Side-chain swaps in a nanobody against Toll-like receptor 2

The target is Toll-like receptor 2 from Melipona bicolor, possibly a single domain of it.

Target sequence: MRIDARTFRVVFFLRTLDLRNNTIDRIESNAFLPLYNLHKLEPSEKRLHKLGAQQFNGLFVLNRLTLSRNAIANLDPLAFRDCSNLKELHLSGNELTTVPDAPRDLALLKTLNHGENRSSL

Starting nanobody, numbered sequentially along the chain: QVQLQESGGGLVQAGGSLRLSCAASGTISNVLYKGWYRQAPGKQREWVAGINRFGDLYYADFVKGRFTISRDNAKNTVFLQMNSLKPEDTAVYYCNRVLKIDGEFDFPWGKGTQVTVSS

A model of the two together, with the target as the first chain:
């Protein structure tokens, strides 16, 4: 199952979204864009392989993003461009080979968890 | 406190155009996002378009290139140019913003402007 920008078009008021207990395996560009009030997003335990520049557009107030236990090997440098208020990013249990560069410009980031990845992260 | 005022709504024939404006007043700082939503009779309010602080433009799929969002930061105003209007575009159109003031988020909404597309 995949989600896209039509999926959440009328539920723009959501503050939290937990996707762990469903069959979602693909997040299209701008899928969360309508969710301007979303503070926590939990797409852990999906079969996500990479994050492009546009999957997390519109998450202006997001403070916690949990992507643990996916198959992420690549993060686009602009993946978190709209997520300027992000405080916690959890990437444990993925396939990253280096410390990701994409969250470098997140001035409020307090937690970057990237344990249980590939090689010496 | 930020207040938003929409204008530019009205009655137009199918195929016509309207330009909506959303002017902001009050203390305005750290504007993260400016959005347009609409609510047709008997339906839930839905997202239409938005613009982030970098000027990146976002549109719902149903827009299909017919609407264009733009801004005038000096006047604290955002616009929605609506072309090739259809009867199904009939709705009350609302603007909102995402603001960060002193570490707190605020989500002001305008009161809405009616758009009616005939025949």
């Amino acid at each position: 199952m995949r989600i896209d920008a039509r999926t959440f078009r009328v539920v723009f008021f959501l503050r939290t979204l937990d996707l762990r207990n469903n069959t979602i395996d693909r997040i299209e560009s701008n899928a969360f864009l309508p969710l301007y009030n979303l503070h926590k997003l939990e797409p852990s335990e999906k079969r996500l392989h990479k994050l492009g520049a546009q999957q997390f557009n519109g998450l202006f107030v997001l403070n916690r993003l949990t992507l643990s236990r996916n198959a992420i090997a690549n993060l686009d440098p602009l993946a978190f461009r709209d997520c300027s208020n992000l405080k916690e990013l959890h990437l444990s249990g993925n396939e990253l080979t280096t410390v990701p560069d994409a969250p470098r410009d997140l001035a409020l980031l307090k937690t970057l968890n990237h344990g249980e990845n590939r090689s010496s992260l | 406190q930020v207040q938003l005022q929409e204008s530019g709504g009205g009655l137009v024939q199918a195929g016509g155009s309207l330009r909506l404006s959303c002017a902001a007043s009050g203390t305005i700082s750290n504007v993260l996002y400016k959005g347009w939503y609409r609510q047709a009779p008997g339906k839930q309010r839905e997202w239409v378009a938005g613009i982030n602080r970098f000027g990146d433009l976002y549109y719902a799929d149903f827009v299909k290139g017919r609407f264009t969002i733009s801004r005038d930061n000096a006047k604290n105003t955002v616009f929605l140019q609506m072309n090739s209007l259809k009867p199904e575009d009939t709705a009350v159109y609302y603007c909102n913003r995402v603001l960060k003031i002193d570490g707190e988020f605020d989500f002001p909404w305008g009161k809405g402007t009616q758009v009616t597309v005939s025949s």

All structures and effects on binding described here are computed predictions, not laboratory measurements.

Round 1 tests Lys34Ser/Arg53Asn, which is classed as strongly affinity-reducing in the prediction. Beforehand, binder Lys34 in CDR1 has no lasting target contact, and Arg53 in CDR2 only grazes target Ser84. The variant cannot be placed reliably on the target, a result these sparse contacts do not explain. The starting design remains the running best.

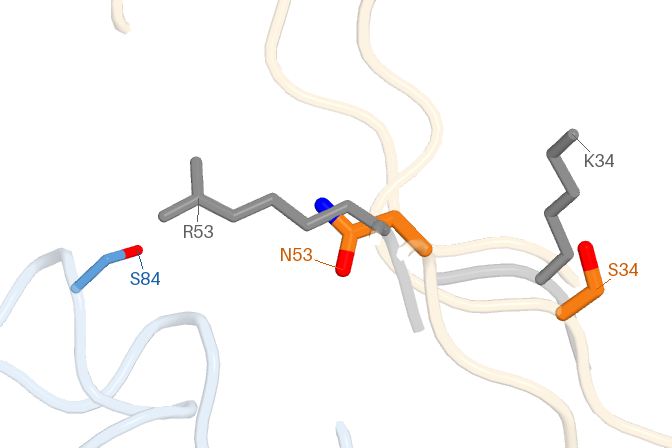
Lys34Ser/Arg53Asn is shown with target Ser84, with old side chains in gray, new ones in orange and target residues in blue. Dashes in these pictures mark polar contacts in a single prediction; a bond that most other predictions lack is treated as absent in the text.

Round 2 enters Tyr33Ile/Tyr58Leu, and predicted binding deteriorates sharply relative to the running best. Binder Tyr33 in CDR1 originally rests on target Phe60, while binder Tyr58 in CDR2 lies against target Leu33 and Asn57 and hydrogen-bonds to Asp82. With both rings replaced by aliphatic side chains, no dependable complex emerges. Neither swap can be blamed individually from this round, and both are dropped.

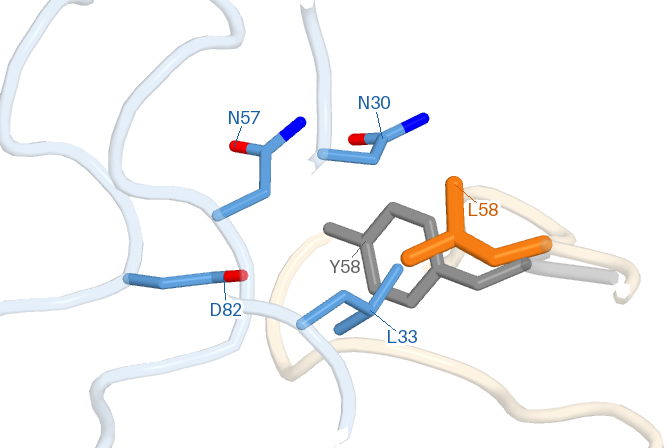
Tyr58Leu is laid onto the earlier design's pose, beside target Asn30, Leu33, Asn57 and Asp82.

In round 3, the expectation is that Phe54Ile weakens binding. The binder's Phe54 ring in CDR2 lies against target Arg81, whereas isoleucine finds no stable partner. A flat aromatic face probably suits the arginine side chain better than a shorter, branched group does, and Phe54 stays.

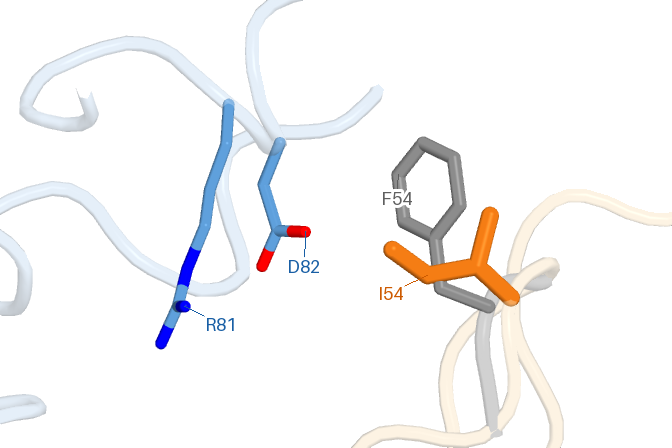
Phe54Ile is shown with target Arg81 and Asp82.

Should Asn96Met be made, as in round 4, recognition of the target is predicted to improve. At the base of CDR3, binder Asn96 scarcely reaches target Tyr36, but methionine settles against it. The longer, nonpolar side chain plausibly covers the ring well enough to outweigh a lost hydrogen bond between binder Trp109 and the same tyrosine. Met96 joins the running best.

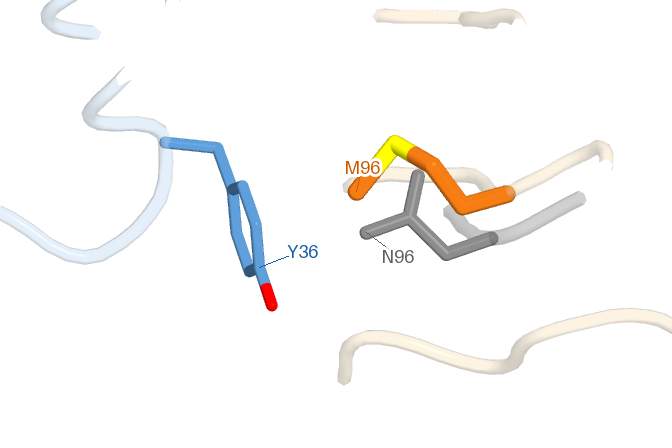
Asn96Met is shown with target Tyr36.

Relative to the running best, Phe107Trp in round 5 is predicted to bind far worse. Binder Phe107 in CDR3 sits among target Tyr36, Asn37 and Val61, and the tryptophan variant has no trustworthy binding mode. The larger indole may not fit this space, so phenylalanine is kept.

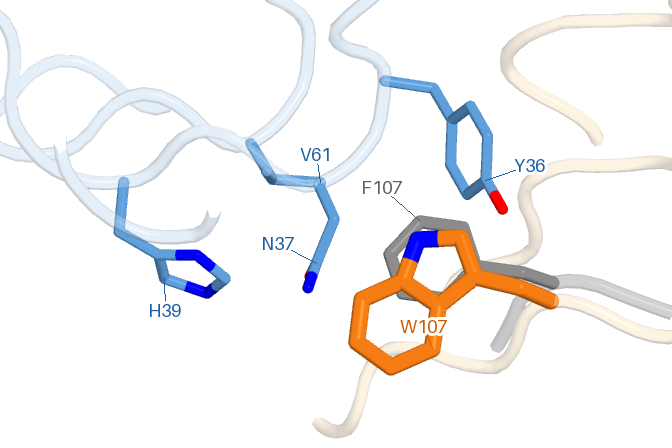
Phe107Trp is shown with target Tyr36, Asn37, His39 and Val61.

Round 6 tests Asp56Glu/Phe105Met, whose computed classification is strongly affinity-reducing. In the running best, Asp56 in CDR2 forms a salt bridge with target Arg81, and binder Phe105 in CDR3 contacts target Val61 and Asn85. The variant's placement is uncertain, and it is discarded. Glutamate keeps the charge but lengthens the reach, while methionine exchanges a rigid ring for a flexible chain, and either could be responsible.

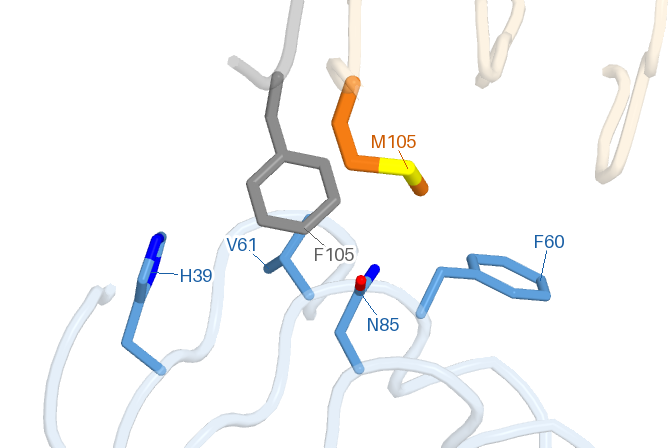
Phe105Met is shown with target His39, Phe60, Val61 and Asn85.

Round 7 enters Tyr33Val/Phe105Lys, and modelled binding falls far below that of the running best. Binder Tyr33 by now touches target Leu33 as well as Phe60, and binder Phe105 still meets target Val61 and Asn85. The pair removes both rings and brings a charge toward a largely nonpolar patch, which may be why no convincing complex forms. Neither swap is retained.

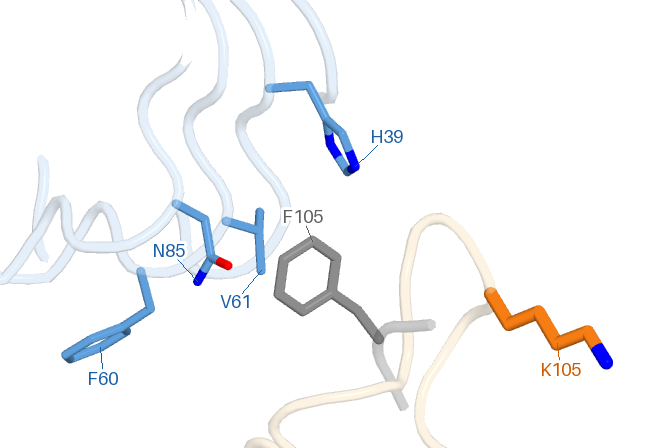
Phe105Lys is laid onto the earlier design's pose, beside target His39, Phe60, Val61 and Asn85.

In round 8, Tyr33Ile alone is expected to weaken binding greatly. Isoleucine still reaches target Leu33 and Phe60, but binder Asn52 loses its contact with target Phe60 and its hydrogen bond to Asp82. New contacts, including a backbone hydrogen bond between binder Trp47 and target Arg9, do not appear to compensate. Tyrosine seems to supply a shape that hydrophobicity alone cannot, and it stays. This swap could also account for the loss in round 2.

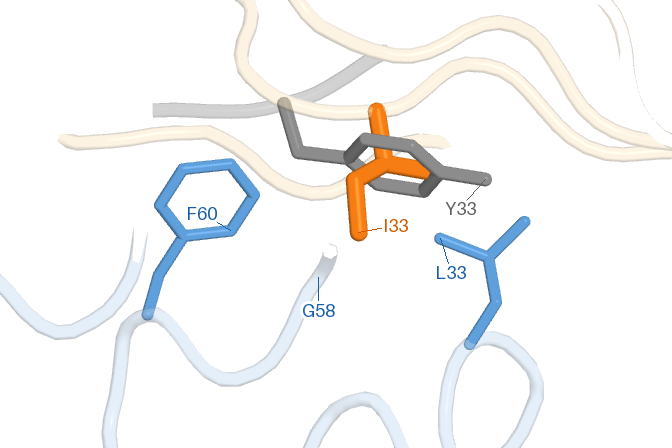
Tyr33Ile is shown with target Leu33, Gly58 and Phe60.

If Tyr58Trp is made, as in round 9, predicted recognition deteriorates. The indole keeps the contacts with target Leu33 and Asn57 but gives up the hydrogen bond to Asp82, while the binder's framework picks up contacts with target Arg6 and Arg9. The likely drawback is added bulk with no polar bond to offset it. The swap is set aside.

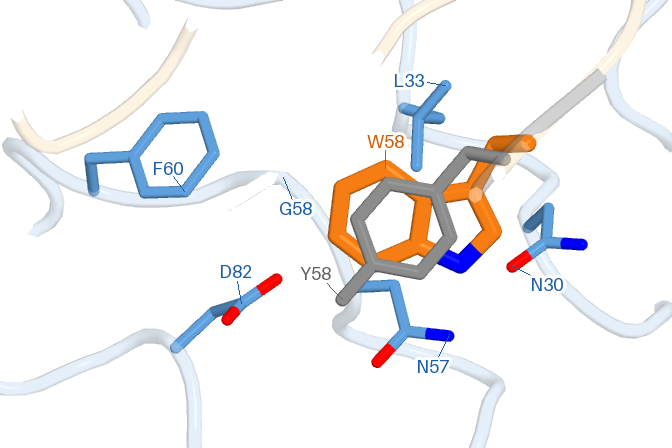
Tyr58Trp is shown with target Asn30, Leu33, Asn57, Gly58, Phe60 and Asp82.

Compared with the running best, Phe54Trp in round 10 is modelled to bind worse and is not kept. Tryptophan lies against target Arg81 as phenylalanine does. Elsewhere, binder Glu46 gains packing against target Arg9, and binder Lys100 loses packing against target Asn85. These shifts give no clear explanation, although aromatic character alone seems insufficient at position 54.

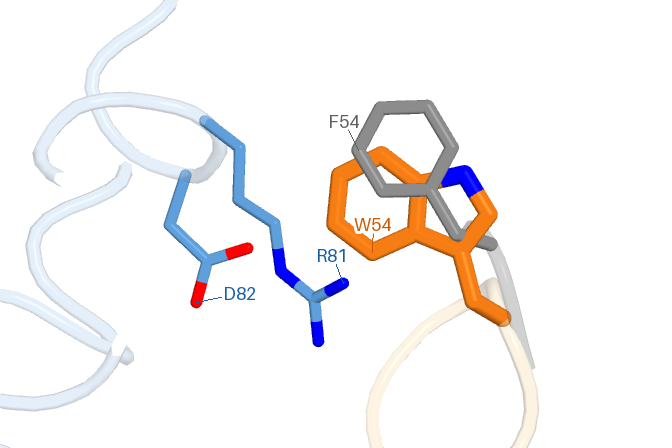
Phe54Trp is shown with target Arg81 and Asp82.

Round 11 tests Arg53Lys, which the prediction classes as roughly affinity-neutral. Binder Arg53 at this stage hydrogen-bonds to target Ser84, whereas lysine merely brushes it. That bond apparently matters little, at least when the positive charge is preserved. The running best keeps arginine.

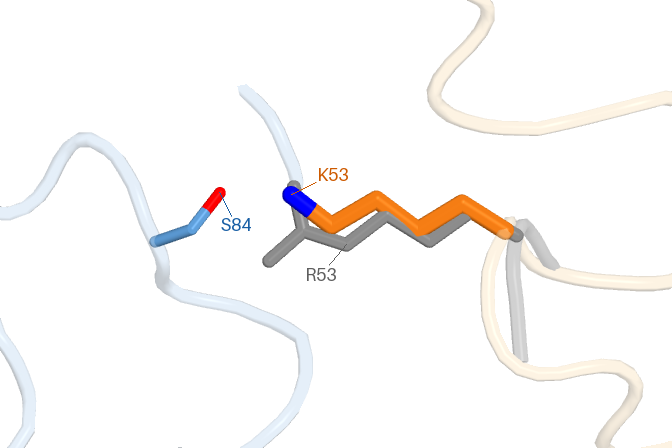
Arg53Lys is shown with target Ser84.

Round 12 enters Leu32Ala, and computed binding deteriorates relative to the running best. Both residues touch target Phe60 from CDR1, but with alanine, binder Lys100 no longer packs against target Asn85. The local contact survives, so the cause is uncertain and may involve how the neighbouring loops settle. The swap is dropped.

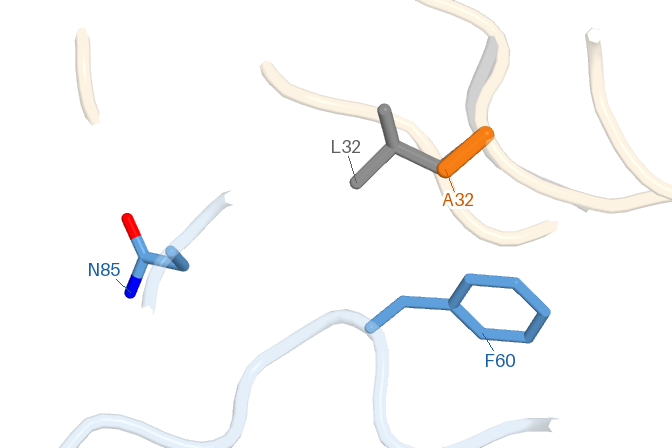
Leu32Ala is shown with target Phe60 and Asn85.

In round 13, the expectation is that Tyr58Val strengthens binding. Valine gives up the contact with target Asn57 and the hydrogen bond to Asp82, keeps Leu33 and adds Asn30. Binder Trp47 gains a backbone hydrogen bond to target Arg9, and both it and binder Glu46 now press against that arginine. In exchange, binder Tyr37 loses its links to target Pro34 and Tyr36, and binder Gln44 leaves target Val10. A compact side chain may let the nanobody reseat in a way that tyrosine and tryptophan hinder. Val58 is carried forward with Met96.

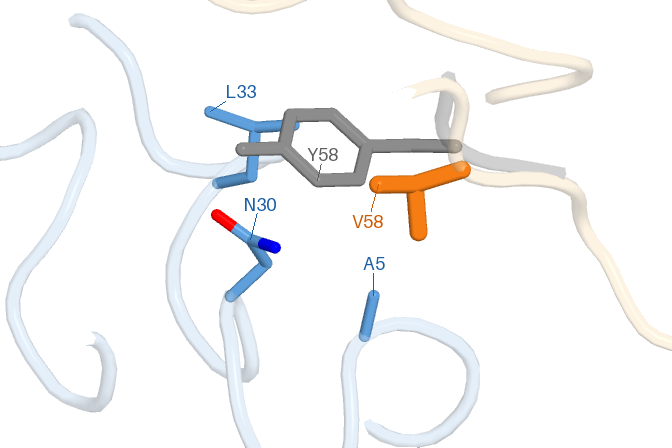
Tyr58Val is shown with the old binder laid onto the new pose, beside target Ala5, Asn30 and Leu33.

Should Tyr33Leu be made, as in round 14, recognition is expected to deteriorate. Binder Tyr33 spans target Leu33 and Phe60, whereas leucine reaches only the former. Together with the isoleucine result, this suggests that a broad ring fits here better than a branched aliphatic group. Tyrosine is retained.

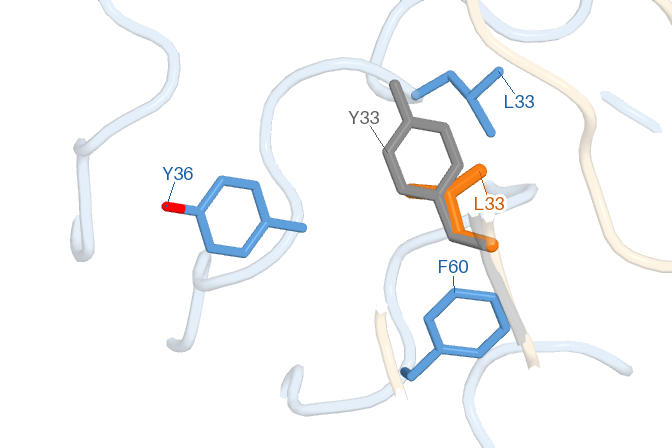
Tyr33Leu is shown with target Leu33, Tyr36 and Phe60.

Relative to the running best, Phe107Gly in round 15 is predicted to bind far worse. The binder's ring rests against target Tyr36 and Asn37, and glycine, lacking a side chain, maintains no contact. Since tryptophan also fares badly, the site appears to call for a group close to phenylalanine in size. Phe107 stays.

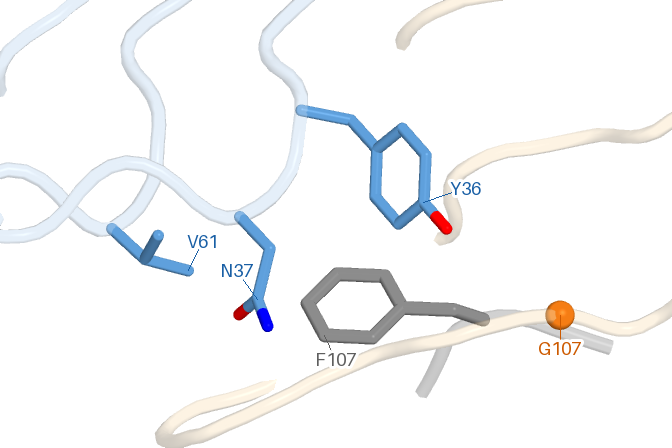
Phe107Gly is shown with target Tyr36, Asn37 and Val61.

Round 16 tests Leu32Val/Phe105Leu, which is modelled as strongly affinity-reducing. Binder Val32 still touches target Phe60, and binder Leu105 keeps the contacts that phenylalanine now makes with target Phe60 and Val61. Nearby, binder Phe107 loses target Asn37, while binder Lys100 gains a hydrogen bond to target Ser84. Such modest changes do not explain so large a loss, and the swaps cannot be judged separately. Both are discarded.

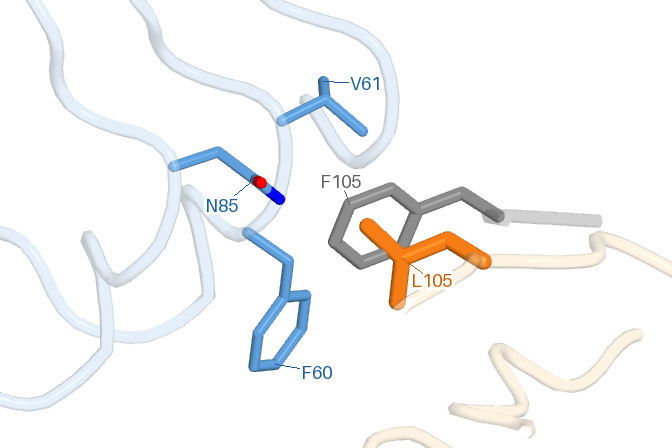
Phe105Leu is shown with target Phe60, Val61 and Asn85.

Round 17 enters Met96Asn, and predicted binding deteriorates relative to the running best. Restoring the original residue reduces the packing against target Tyr36 to a glancing touch. Binder Arg53 also trades a hydrogen bond to the backbone of target Arg81 for contact with Phe60. The reversal supports the inference that nonpolar cover of target Tyr36 helps, now with binder Val58 present, and Met96 remains.

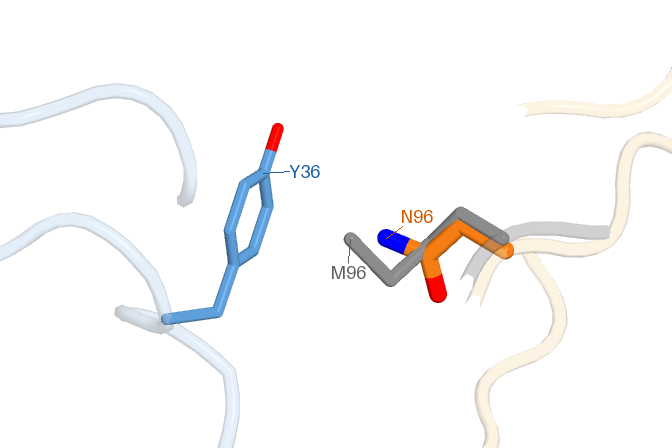
Met96Asn is shown with target Tyr36.

In round 18, Leu32Gly/Phe54Tyr is expected to strengthen binding. Binder Tyr54 keeps the contacts that phenylalanine now makes with target Asn57, Arg81 and Asp82, and adds a hydrogen bond to Asp82. Binder Gly32 gives up target Phe60. Binder Asp56 takes over from Val58 in packing against target Asn30, and Val58 gains target Ala5, while binder Arg53 loses its bond to the target Arg81 backbone. A hydroxyl suits the target's carboxylate, but glycine could also let CDR1 adopt a shape unavailable to alanine or valine, so neither swap takes the credit alone. Both are carried forward.

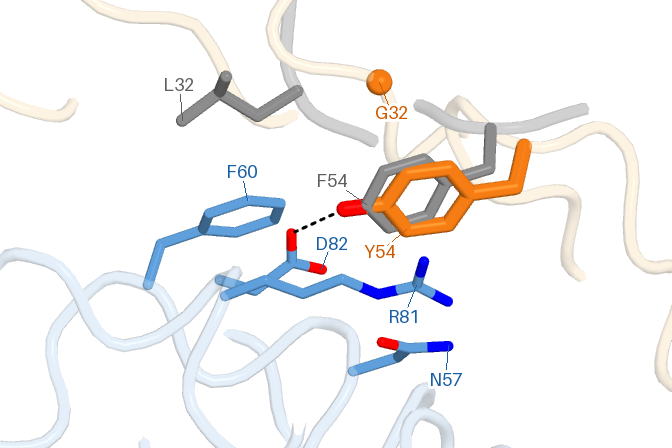
Leu32Gly/Phe54Tyr is shown with target Asn57, Phe60, Arg81 and Asp82.

The best design overall carries Leu32Gly/Phe54Tyr/Tyr58Val/Asn96Met. It is predicted to bind far better than the starting nanobody, and its interface is modelled with confidence.

Final sequence: QVQLQESGGGLVQAGGSLRLSCAASGTISNVGYKGWYRQAPGKQREWVAGINRYGDLVYADFVKGRFTISRDNAKNTVFLQMNSLKPEDTAVYYCMRVLKIDGEFDFPWGKGTQVTVSS

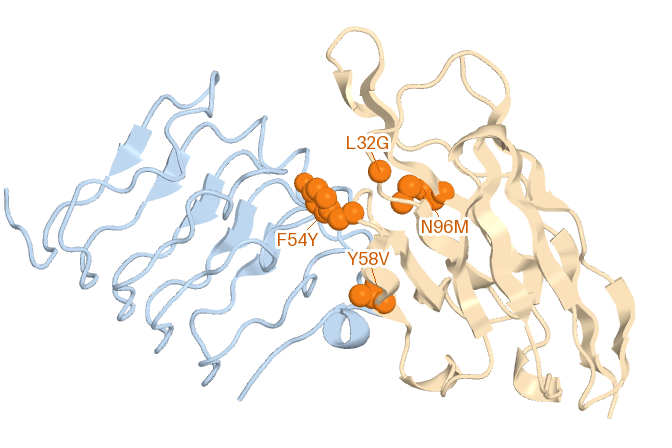
The whole final complex is shown with the target in pale blue, the binder in pale orange and the side chains that differ from the start as orange spheres.

The predictions favor a binder that covers the target's nonpolar loop residues with closely fitted side chains. Around target Tyr36, they prefer methionine at binder position 96 and phenylalanine at 107. Against target Leu33, they prefer tyrosine at binder position 33 and a compact valine at 58. Binder Val31, Val98 and Phe105 cover target Phe60, and Phe105 seems worth keeping, although it is only ever replaced alongside another swap. The binder's framework, left untested, supplies Tyr37, Arg45 and Trp109 against target Phe12, and Trp47 against target Ala5, Arg9 and Pro34.

At the polar margins, the favored design sets Tyr54 against target Arg81 and Asp82, a gain seen only together with binder Gly32. It also pairs binder Arg53, Glu46 and Asp61 with the opposite charges of target Asp82, Arg9 and Arg6, respectively. On the binder, the predictions disfavor branched aliphatic residues at 33, tryptophan at 54, 58 or 107, isoleucine at 54, alanine at 32, asparagine at 96 and glycine at 107. Overall, they suggest that matching side-chain size and shape to each site matters more than adding bulk or preserving every hydrogen bond.